# Replacements in an antibody Fv against a HicA family toxin

The target was a type II toxin-antitoxin system HicA family toxin from Nocardiopsis.

Target sequence: MAPLSHYPAVTGDRLIRALGKVGFVARPKRGKGGHVVLLHPDGRQAVVPVHGGRDLKRTTVRAIVEGLGMGPEELKKLL

Starting antibody Fv, numbered sequentially along each chain: VH: QVQLVQSGAEVKKPGSSVKVSCKASGYTLTNSVVHWVRQAPGQGLEWIGYIMIFNGFTEYNQKFKDKATITADESTNTAYMELSSLRSEDTAVYYCARLGKGIYYWGQGTLVTVSS VL: DIQMTQSPSTLSASVGDRVTITCSASSSVISVHWYQQKPGKAPKLLIYTTSRRQSGVPARFSGSGSGTEFTLTISSLQPDDFATYYCHQVTVNGSTFGQGTKVEVK

In silico complex, binder last:
Amino acid sequence: MAPLSHYPAVTGDRLIRALGKVGFVARPKRGKGGHVVLLHPDGRQAVVPVHGGRDLKRTTVRAIVEGLGMGPEELKKLL
Amino acid sequence: QVQLVQSGAEVKKPGSSVKVSCKASGYTLTNSVVHWVRQAPGQGLEWIGYIMIFNGFTEYNQKFKDKATITADESTNTAYMELSSLRSEDTAVYYCARLGKGIYYWGQGTLVTVSS
Amino acid sequence: DIQMTQSPSTLSASVGDRVTITCSASSSVISVHWYQQKPGKAPKLLIYTTSRRQSGVPARFSGSGSGTEFTLTISSLQPDDFATYYCHQVTVNGSTFGQGTKVEVK
Repeated sequence: MAPLSHYPAVTGDRLIRALGKVGFVARPKRGKGGHVVLLHPDGRQAVVPVHGGRDLKRTTVRAIVEGLGMGPEELKKLL
Repeated sequence: QVQLVQSGAEVKKPGSSVKVSCKASGYTLTNSVVHWVRQAPGQGLEWIGYIMIFNGFTEYNQKFKDKATITADESTNTAYMELSSLRSEDTAVYYCARLGKGIYYWGQGTLVTVSS
Repeated sequence: DIQMTQSPSTLSASVGDRVTITCSASSSVISVHWYQQKPGKAPKLLIYTTSRRQSGVPARFSGSGSGTEFTLTISSLQPDDFATYYCHQVTVNGSTFGQGTKVEVK
């Protein structure tokens, strides 16, 4: 894992938009859910919390991004 | 156990069509992407297209855009690929594969033979 | 479209040899996956996300690379390893396979 300090502060919506640039497609939200499911054509999947305009915890950002086989530099390029 | 079971081998005449099924067991396809790939005798793997099951979105290799139609039926946990206007060069083993976390899980393949 | 070119197309080797297969992409890709295929069988995943071994894959298989150049290495070839190997990548626009590398008995 890359150091936590290398990950930027981002909202869930911003992370979703960033991942969209590399092919992740958001599943439509249903009801008042606080999470968005993303699916990539290669079968990778992520669940991104969305808390309005509040930034995600950096541990959450790292867990999502590294779970997708990416690192902080790849994420920064997409923001 | 996660398994994809495809329909059996088919022998077809030129100009006809074929529909290959790909049924999942051990999990539900809804949040999956299913890809179709073919392999002609003695040749490499050639990607045909995919379907995102939850929304029905499809994308195709341009070569197959007018030949292949990929569909799914969530209620039966089954993906389908139909090939139209078959020619002898379409003789191949056709594989379905689902992707989970970047990994292809392959079906056993379906041999389609097109001969006059 | 991203083209994936494997080298070599065919490789003659003996048990115990170190085997290296390369995969070149026409433009930068995030990662590649490696599959092994034996006649009459579906492809089997060996390496995913460039360097991660699938469960049950022997430690003699390893992958590396980034950008446009990727490798699969078999550190000491075993009799079970004579097969055809494919590199693979997937984007929103679809999937691309290399043309394959047949590893055969010398």

All structures and outcomes here are predictions from a structural model, and none was measured.

## 1. Light-chain V92->L

Taken alone, the light-chain V92->L mutant was predicted to bind more tightly than the starting design, and it became the working design. In CDR-L3, valine had rested against target G23 and P41, whereas leucine only grazed these and V25. Elsewhere, light-chain H33 gained contact with target D42, and light-chain R52 a hydrogen bond to the backbone of target E66. The benefit may therefore have come from a small shift in how the antibody sat.

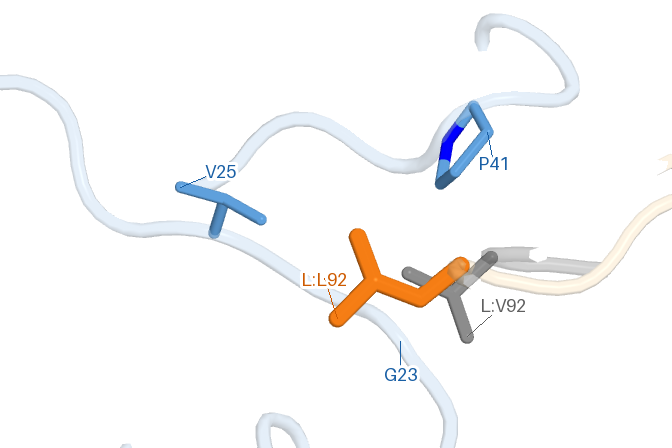
Light-chain V92->L beside target G23, V25 and P41, with the old side chain gray, the new one orange and target residues blue. These views use one predicted model apiece and draw its polar contacts as dashes; the description keeps to bonds found in a majority of the models.

## 2. Heavy-chain F54->L

With the working design as the baseline, heavy-chain F54->L sharply lowered predicted affinity. This CDR-H2 phenylalanine had lain across target V25, A26, R27, P28 and L39, and the mutant could not be placed reliably. Leucine is also hydrophobic, but probably could not cover that patch as a broad, flat ring did.

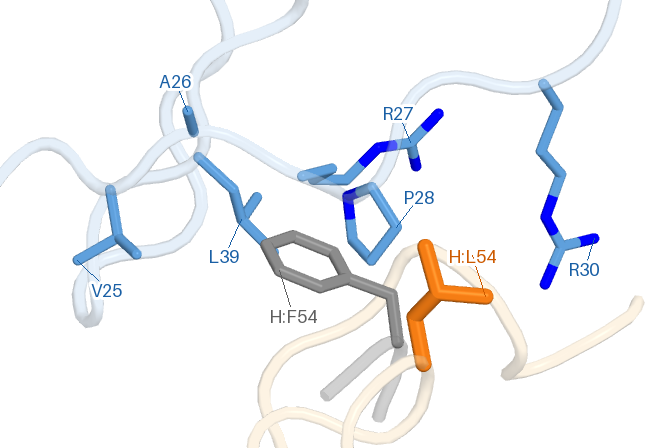
Heavy-chain F54->L with target V25, A26, R27, P28, R30 and L39.

## 3. Light-chain R52->S

The light-chain R52->S mutant brought no real gain or loss in predicted binding, so arginine stayed. Serine gave up the hydrogen bond from CDR-L2 to the backbone of target E66 and found no lasting contact of its own. That bond apparently contributed little, perhaps because water could satisfy the same groups.

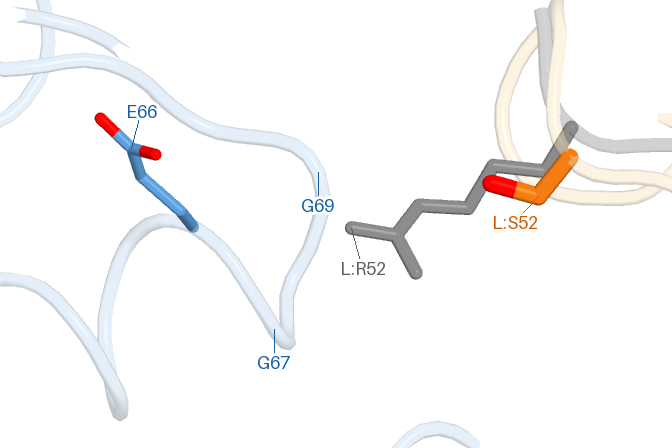
Light-chain R52->S near target E66, G67 and G69.

## 4. Heavy-chain V33->L + L99->R

With heavy-chain V33->L + L99->R, predicted binding fell steeply. V33 in CDR-H1 had touched target L39 and P41, while L99 in CDR-H3 had leaned on target D42. Arginine might seem a natural partner for that aspartate, but no dependable binding position emerged. Either crowding at 33 or a poorly accommodated charge at 99 could have been responsible.

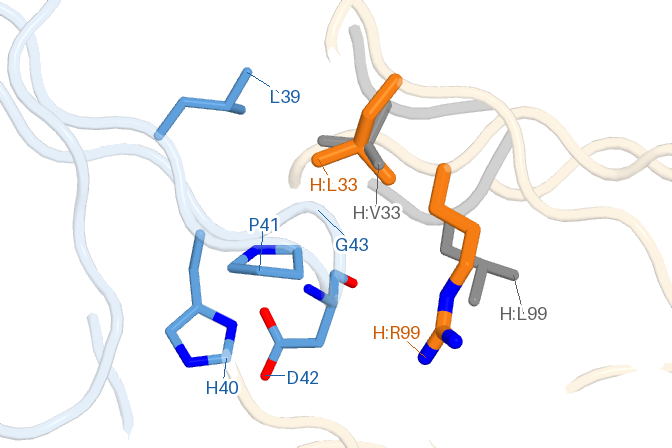
Heavy-chain V33->L + L99->R beside target L39 through G43.

## 5. Light-chain I30->V

The next replacement was light-chain I30->V, and the predicted result was a decline in binding. Isoleucine in CDR-L1 had made a hydrophobic contact with V22, on a target helix. Valine, one carbon smaller, held no consistent contact, suggesting that the extra reach mattered.

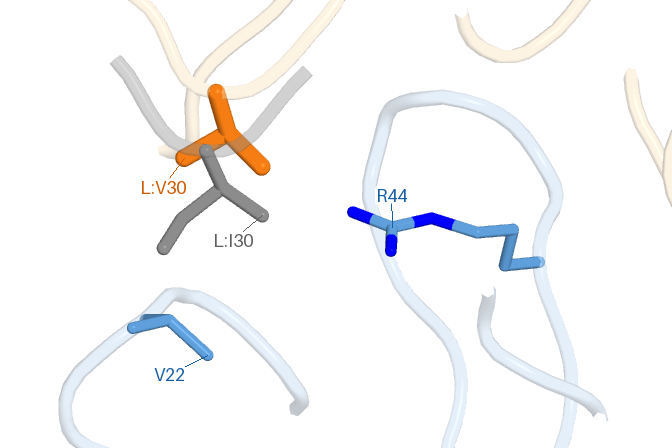
Light-chain I30->V near target V22 and R44.

## 6. Heavy-chain Y50->D

When heavy-chain Y50->D went into the antibody, predicted affinity dropped a long way. The CDR-H2 tyrosine had sat against target P41, and the mutant's placement was uncertain. Aromatic rings pair well with proline, whereas aspartate probably left it uncovered and brought a charge to a nonpolar contact.

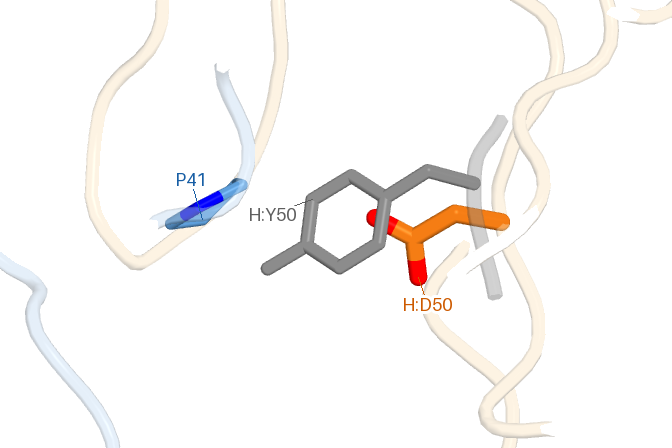
Heavy-chain Y50->D by target P41, with the mutant laid onto the earlier design's pose.

## 7. Light-chain L92->F

On its own, light-chain L92->F was expected to make the antibody bind far less tightly than the working design. Leucine had only brushed target G23, V25 and P41, yet phenylalanine left the model without a convincing complex. There was probably room for a flexible leucine but not for a larger, rigid ring.

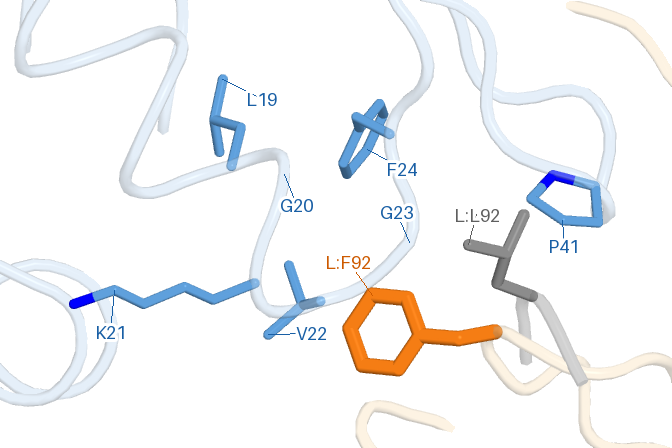
Light-chain L92->F, laid onto the earlier design's pose, near target L19 through F24 and P41.

## 8. Heavy-chain H35->F

Relative to the working design, heavy-chain H35->F greatly reduced computed affinity. This CDR-H1 histidine had hydrogen-bonded to the backbone of target P41, and no reliable arrangement was found without it. Phenylalanine keeps a ring but cannot make that bond, so it likely left a backbone carbonyl without a partner.

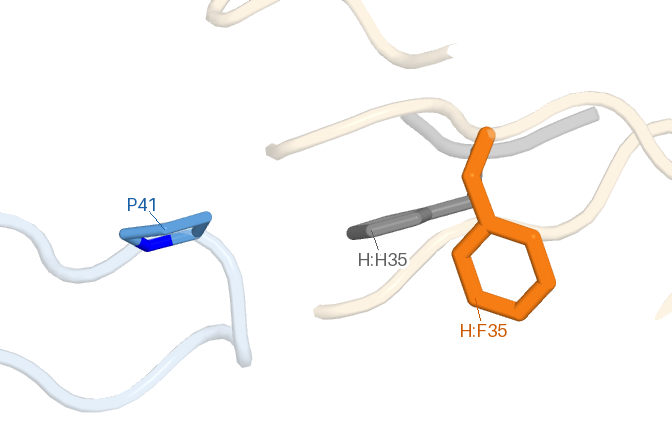
Heavy-chain H35->F next to target P41.

## 9. Heavy-chain Y50->F + light-chain L92->I

The heavy-chain Y50->F + light-chain L92->I mutant was predicted to bind much worse and was dropped. Both original residues had bordered target P41, and the mutant had no well-defined position on the target. One replacement removed a hydroxyl and the other moved a branch closer to the backbone. The old contacts did not reveal which mattered.

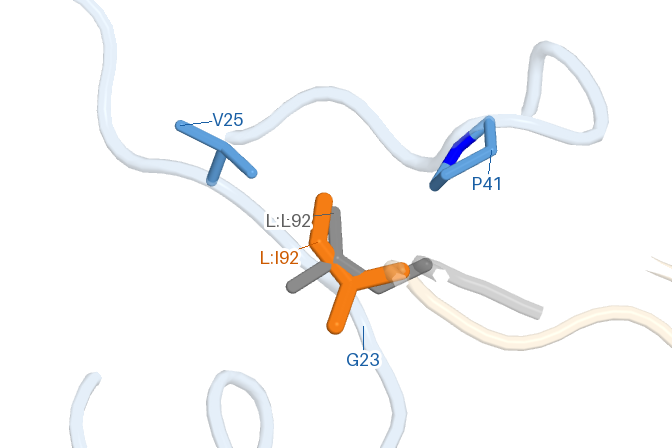
Light-chain L92->I with target G23, V25 and P41.

## 10. Heavy-chain Y104->K

With heavy-chain Y104->K, predicted binding went down. The CDR-H3 tyrosine had lightly touched target D42, but lysine formed no steady contact despite its complementary charge. The backbone hydrogen bond between heavy-chain K101 and target G43 also disappeared, so the ring may have helped hold the loop in shape.

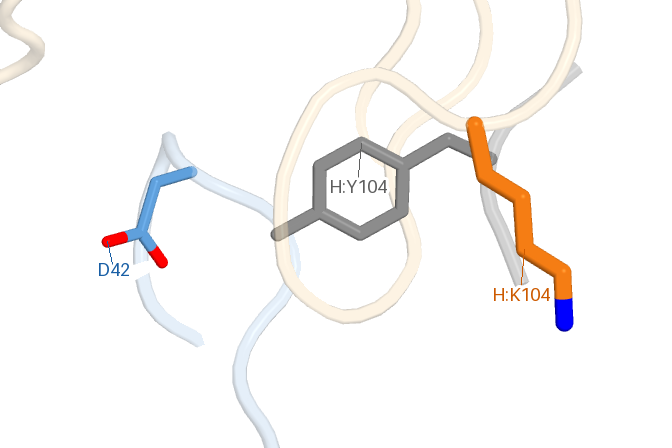
Heavy-chain Y104->K near target D42.

## 11. Heavy-chain V33->I + light-chain T91->S

Heavy-chain V33->I + light-chain T91->S were made together, and the modelled outcome was a large decline in binding. V33 had contacted target L39 and P41, while T91 in CDR-L3 had skimmed target H40 and P41. The mutant could not be positioned with confidence. Both mutants that enlarged V33 fared badly, hinting at a tight space, but each carried a second replacement.

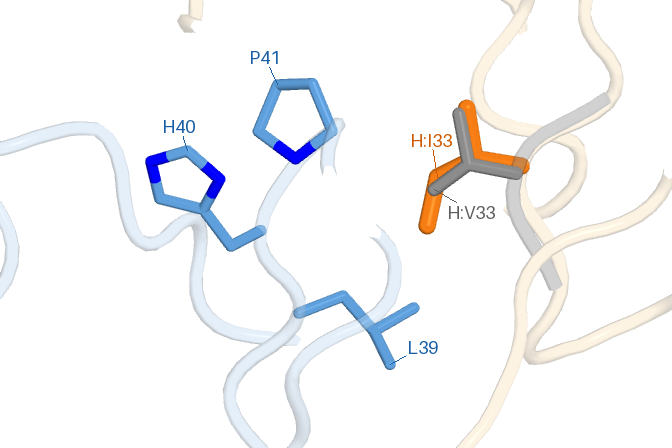
Heavy-chain V33->I beside target L39, H40 and P41.

## 12. Heavy-chain S32->H

Putting heavy-chain S32->H into the antibody made predicted affinity fall sharply. The CDR-H1 serine had made only glancing contact with target L39, yet histidine left the binding position unresolved. A small residue may have been needed for the loop to fit against the target.

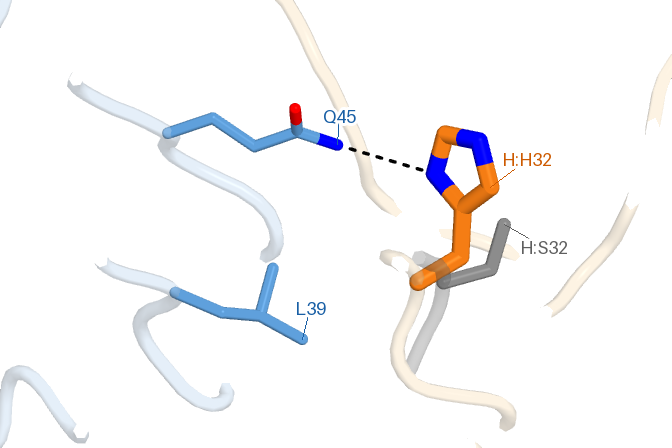
Heavy-chain S32->H near target L39 and Q45.

## 13. Heavy-chain S32->Y

By itself, the heavy-chain S32->Y mutant was expected to bind far less tightly than the working design. Tyrosine just reached target L39 and Q45. Heavy-chain N31 gained a backbone hydrogen bond to target Q45, and heavy-chain M52 met target L39. However, light-chain I30, H33 and R52 lost their contacts with target V22, D42 and E66, respectively. Bulk here again seemed disruptive, perhaps tilting the target away from the light chain.

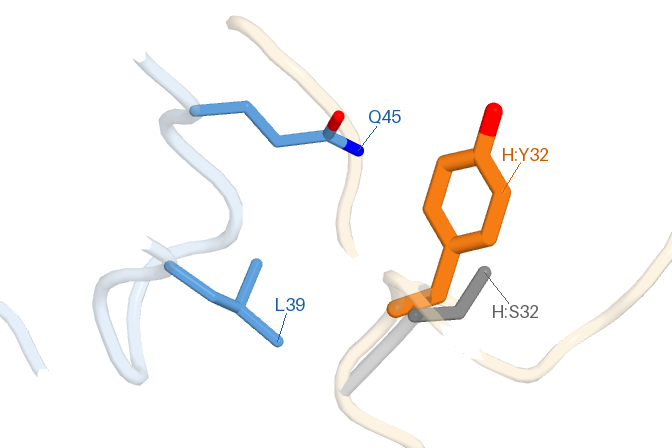
Heavy-chain S32->Y near target L39 and Q45.

## 14. Heavy-chain G100->S

Against the working design, heavy-chain G100->S lowered predicted affinity. Both residues grazed target G43, so the contacts did not explain the loss. Glycine may have allowed a CDR-H3 backbone shape that suited serine less well.

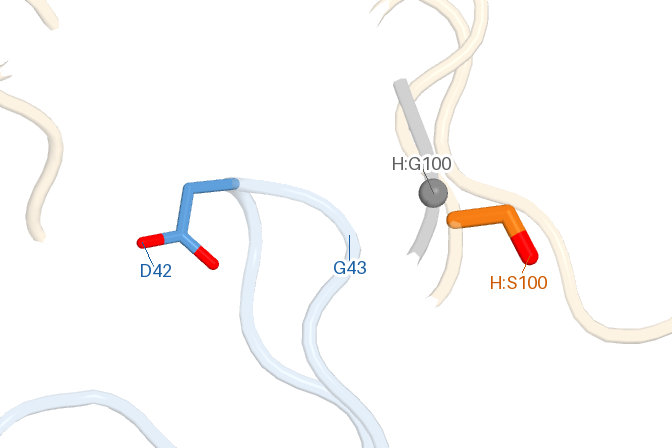
Heavy-chain G100->S beside target D42 and G43.

## 15. Heavy-chain N55->F

The heavy-chain N55->F mutant was computed to bind worse and was set aside. In CDR-H2, asparagine had hardly reached target V25, whereas phenylalanine covered V25, A26 and R27. Heavy-chain M52 gained contact with target L39, but heavy-chain F54 lost target A26 and L39. The new ring seemingly competed with a better-placed neighbor.

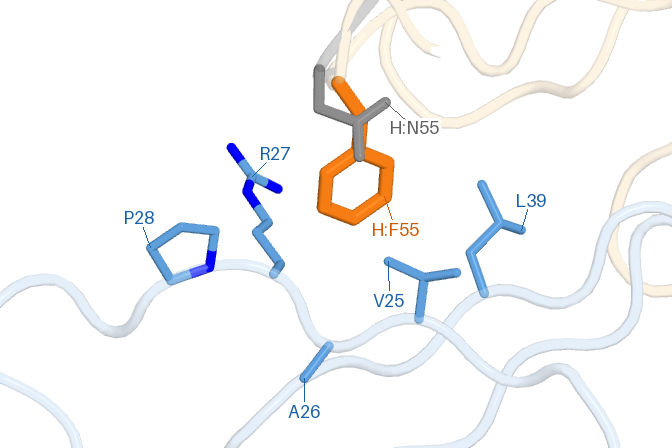
Heavy-chain N55->F with target V25 through P28 and L39.

## 16. Light-chain S31->V

With light-chain S31->V, predicted binding went up, and this mutant became the working design. The CDR-L1 serine had only brushed target D42 and R44. Valine settled against target R44 and G69, and light-chain R52 gained contact with target G67. A compact hydrophobic group probably filled spare space, since even arginine offers a nonpolar stem to rest on.

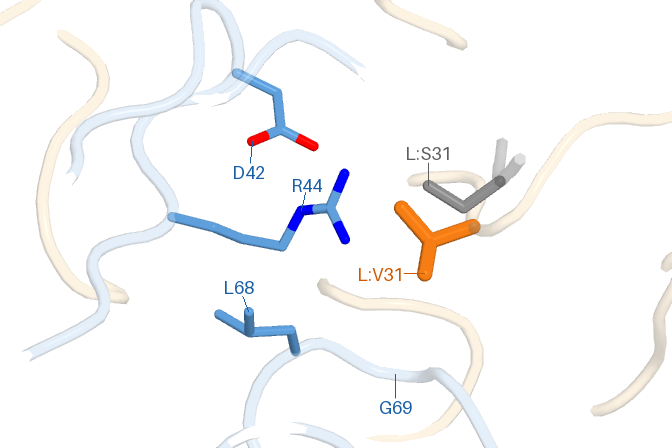
Light-chain S31->V among target D42, R44, L68 and G69.

## 17. Heavy-chain N31->D + L99->F

Heavy-chain N31->D + L99->F were introduced together, and the predicted outcome was an improvement in binding, so both entered the working design. In CDR-H1, asparagine had touched and hydrogen-bonded to target R27, while aspartate formed salt bridges with R27 and R30. In CDR-H3, phenylalanine kept leucine's contact with target D42, and heavy-chain Y104 closed in on D42 too. Charge pairing and a snugger fit were both plausible causes, and neither replacement was tested alone.

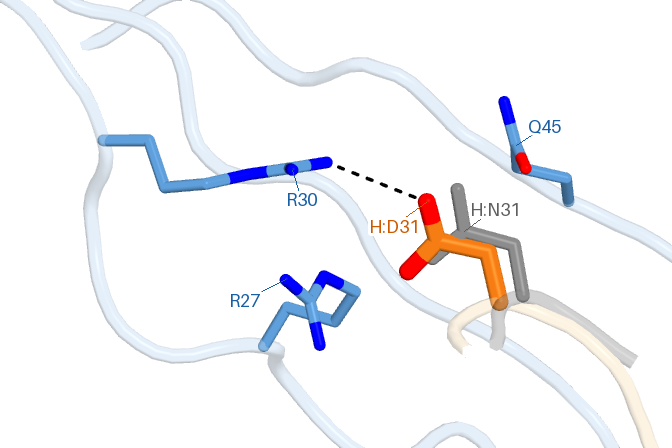
Heavy-chain N31->D with target R27, R30 and Q45.

## 18. Heavy-chain T28->N

When heavy-chain T28->N was added, predicted affinity held about level, and threonine was kept. Neither residue at this CDR-H1 position made lasting contact with the target. Heavy-chain Y104 lost its close fit against target D42, with no evident cost.

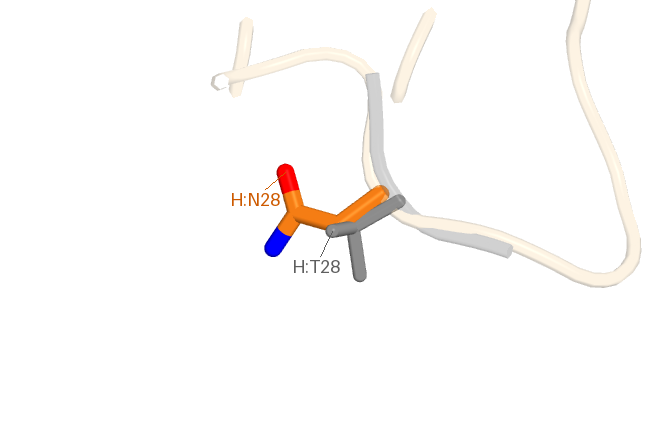
Heavy-chain T28->N, with no target residue close enough to be drawn.

## What the predictions favor against this target

The best design carried heavy-chain N31->D + L99->F and light-chain S31->V + V92->L. It was predicted to bind far better than the starting design, with a confidently modelled interface.

Final sequence: VH: QVQLVQSGAEVKKPGSSVKVSCKASGYTLTDSVVHWVRQAPGQGLEWIGYIMIFNGFTEYNQKFKDKATITADESTNTAYMELSSLRSEDTAVYYCARFGKGIYYWGQGTLVTVSS VL: DIQMTQSPSTLSASVGDRVTITCSASSSVIVVHWYQQKPGKAPKLLIYTTSRRQSGVPARFSGSGSGTEFTLTISSLQPDDFATYYCHQVTLNGSTFGQGTKVEVK

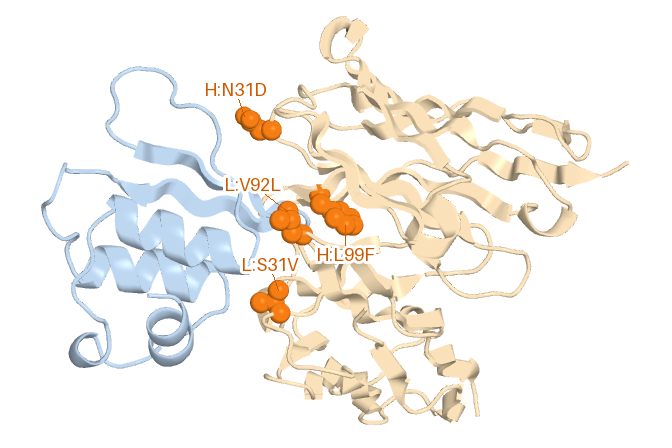
The whole final complex, with the target pale blue, the antibody pale orange and side chains that differ from the start as orange spheres.

The predictions favored a close fit around the target's P41 and D42 loop. Heavy-chain V33 and Y50 and light-chain V90 and L92 surrounded the proline, while heavy-chain H35 hydrogen-bonded to its backbone. Heavy-chain F99 and Y104 and light-chain H33 met target D42, the last two with hydrogen bonds, and the heavy-chain K101 backbone paired with target G43.

Beyond that loop, the model preferred an aromatic ring at heavy-chain 54, lying beside M52 over target V25 through P28 and L39. Isoleucine at light-chain 30 suited target V22 and M70, and valine at light-chain 31 suited target R44 and G69. An acidic residue at heavy-chain 31 complemented target R27 and R30, though its separate contribution was unknown.

The predictions argued against enlarging heavy-chain S32 or G100, placing phenylalanine at heavy-chain 35 or 55 or light-chain 92, and putting aspartate at heavy-chain 50. Neither mutant that brought a positive charge near target D42 helped, and even conservative paired replacements around target P41 were poorly tolerated.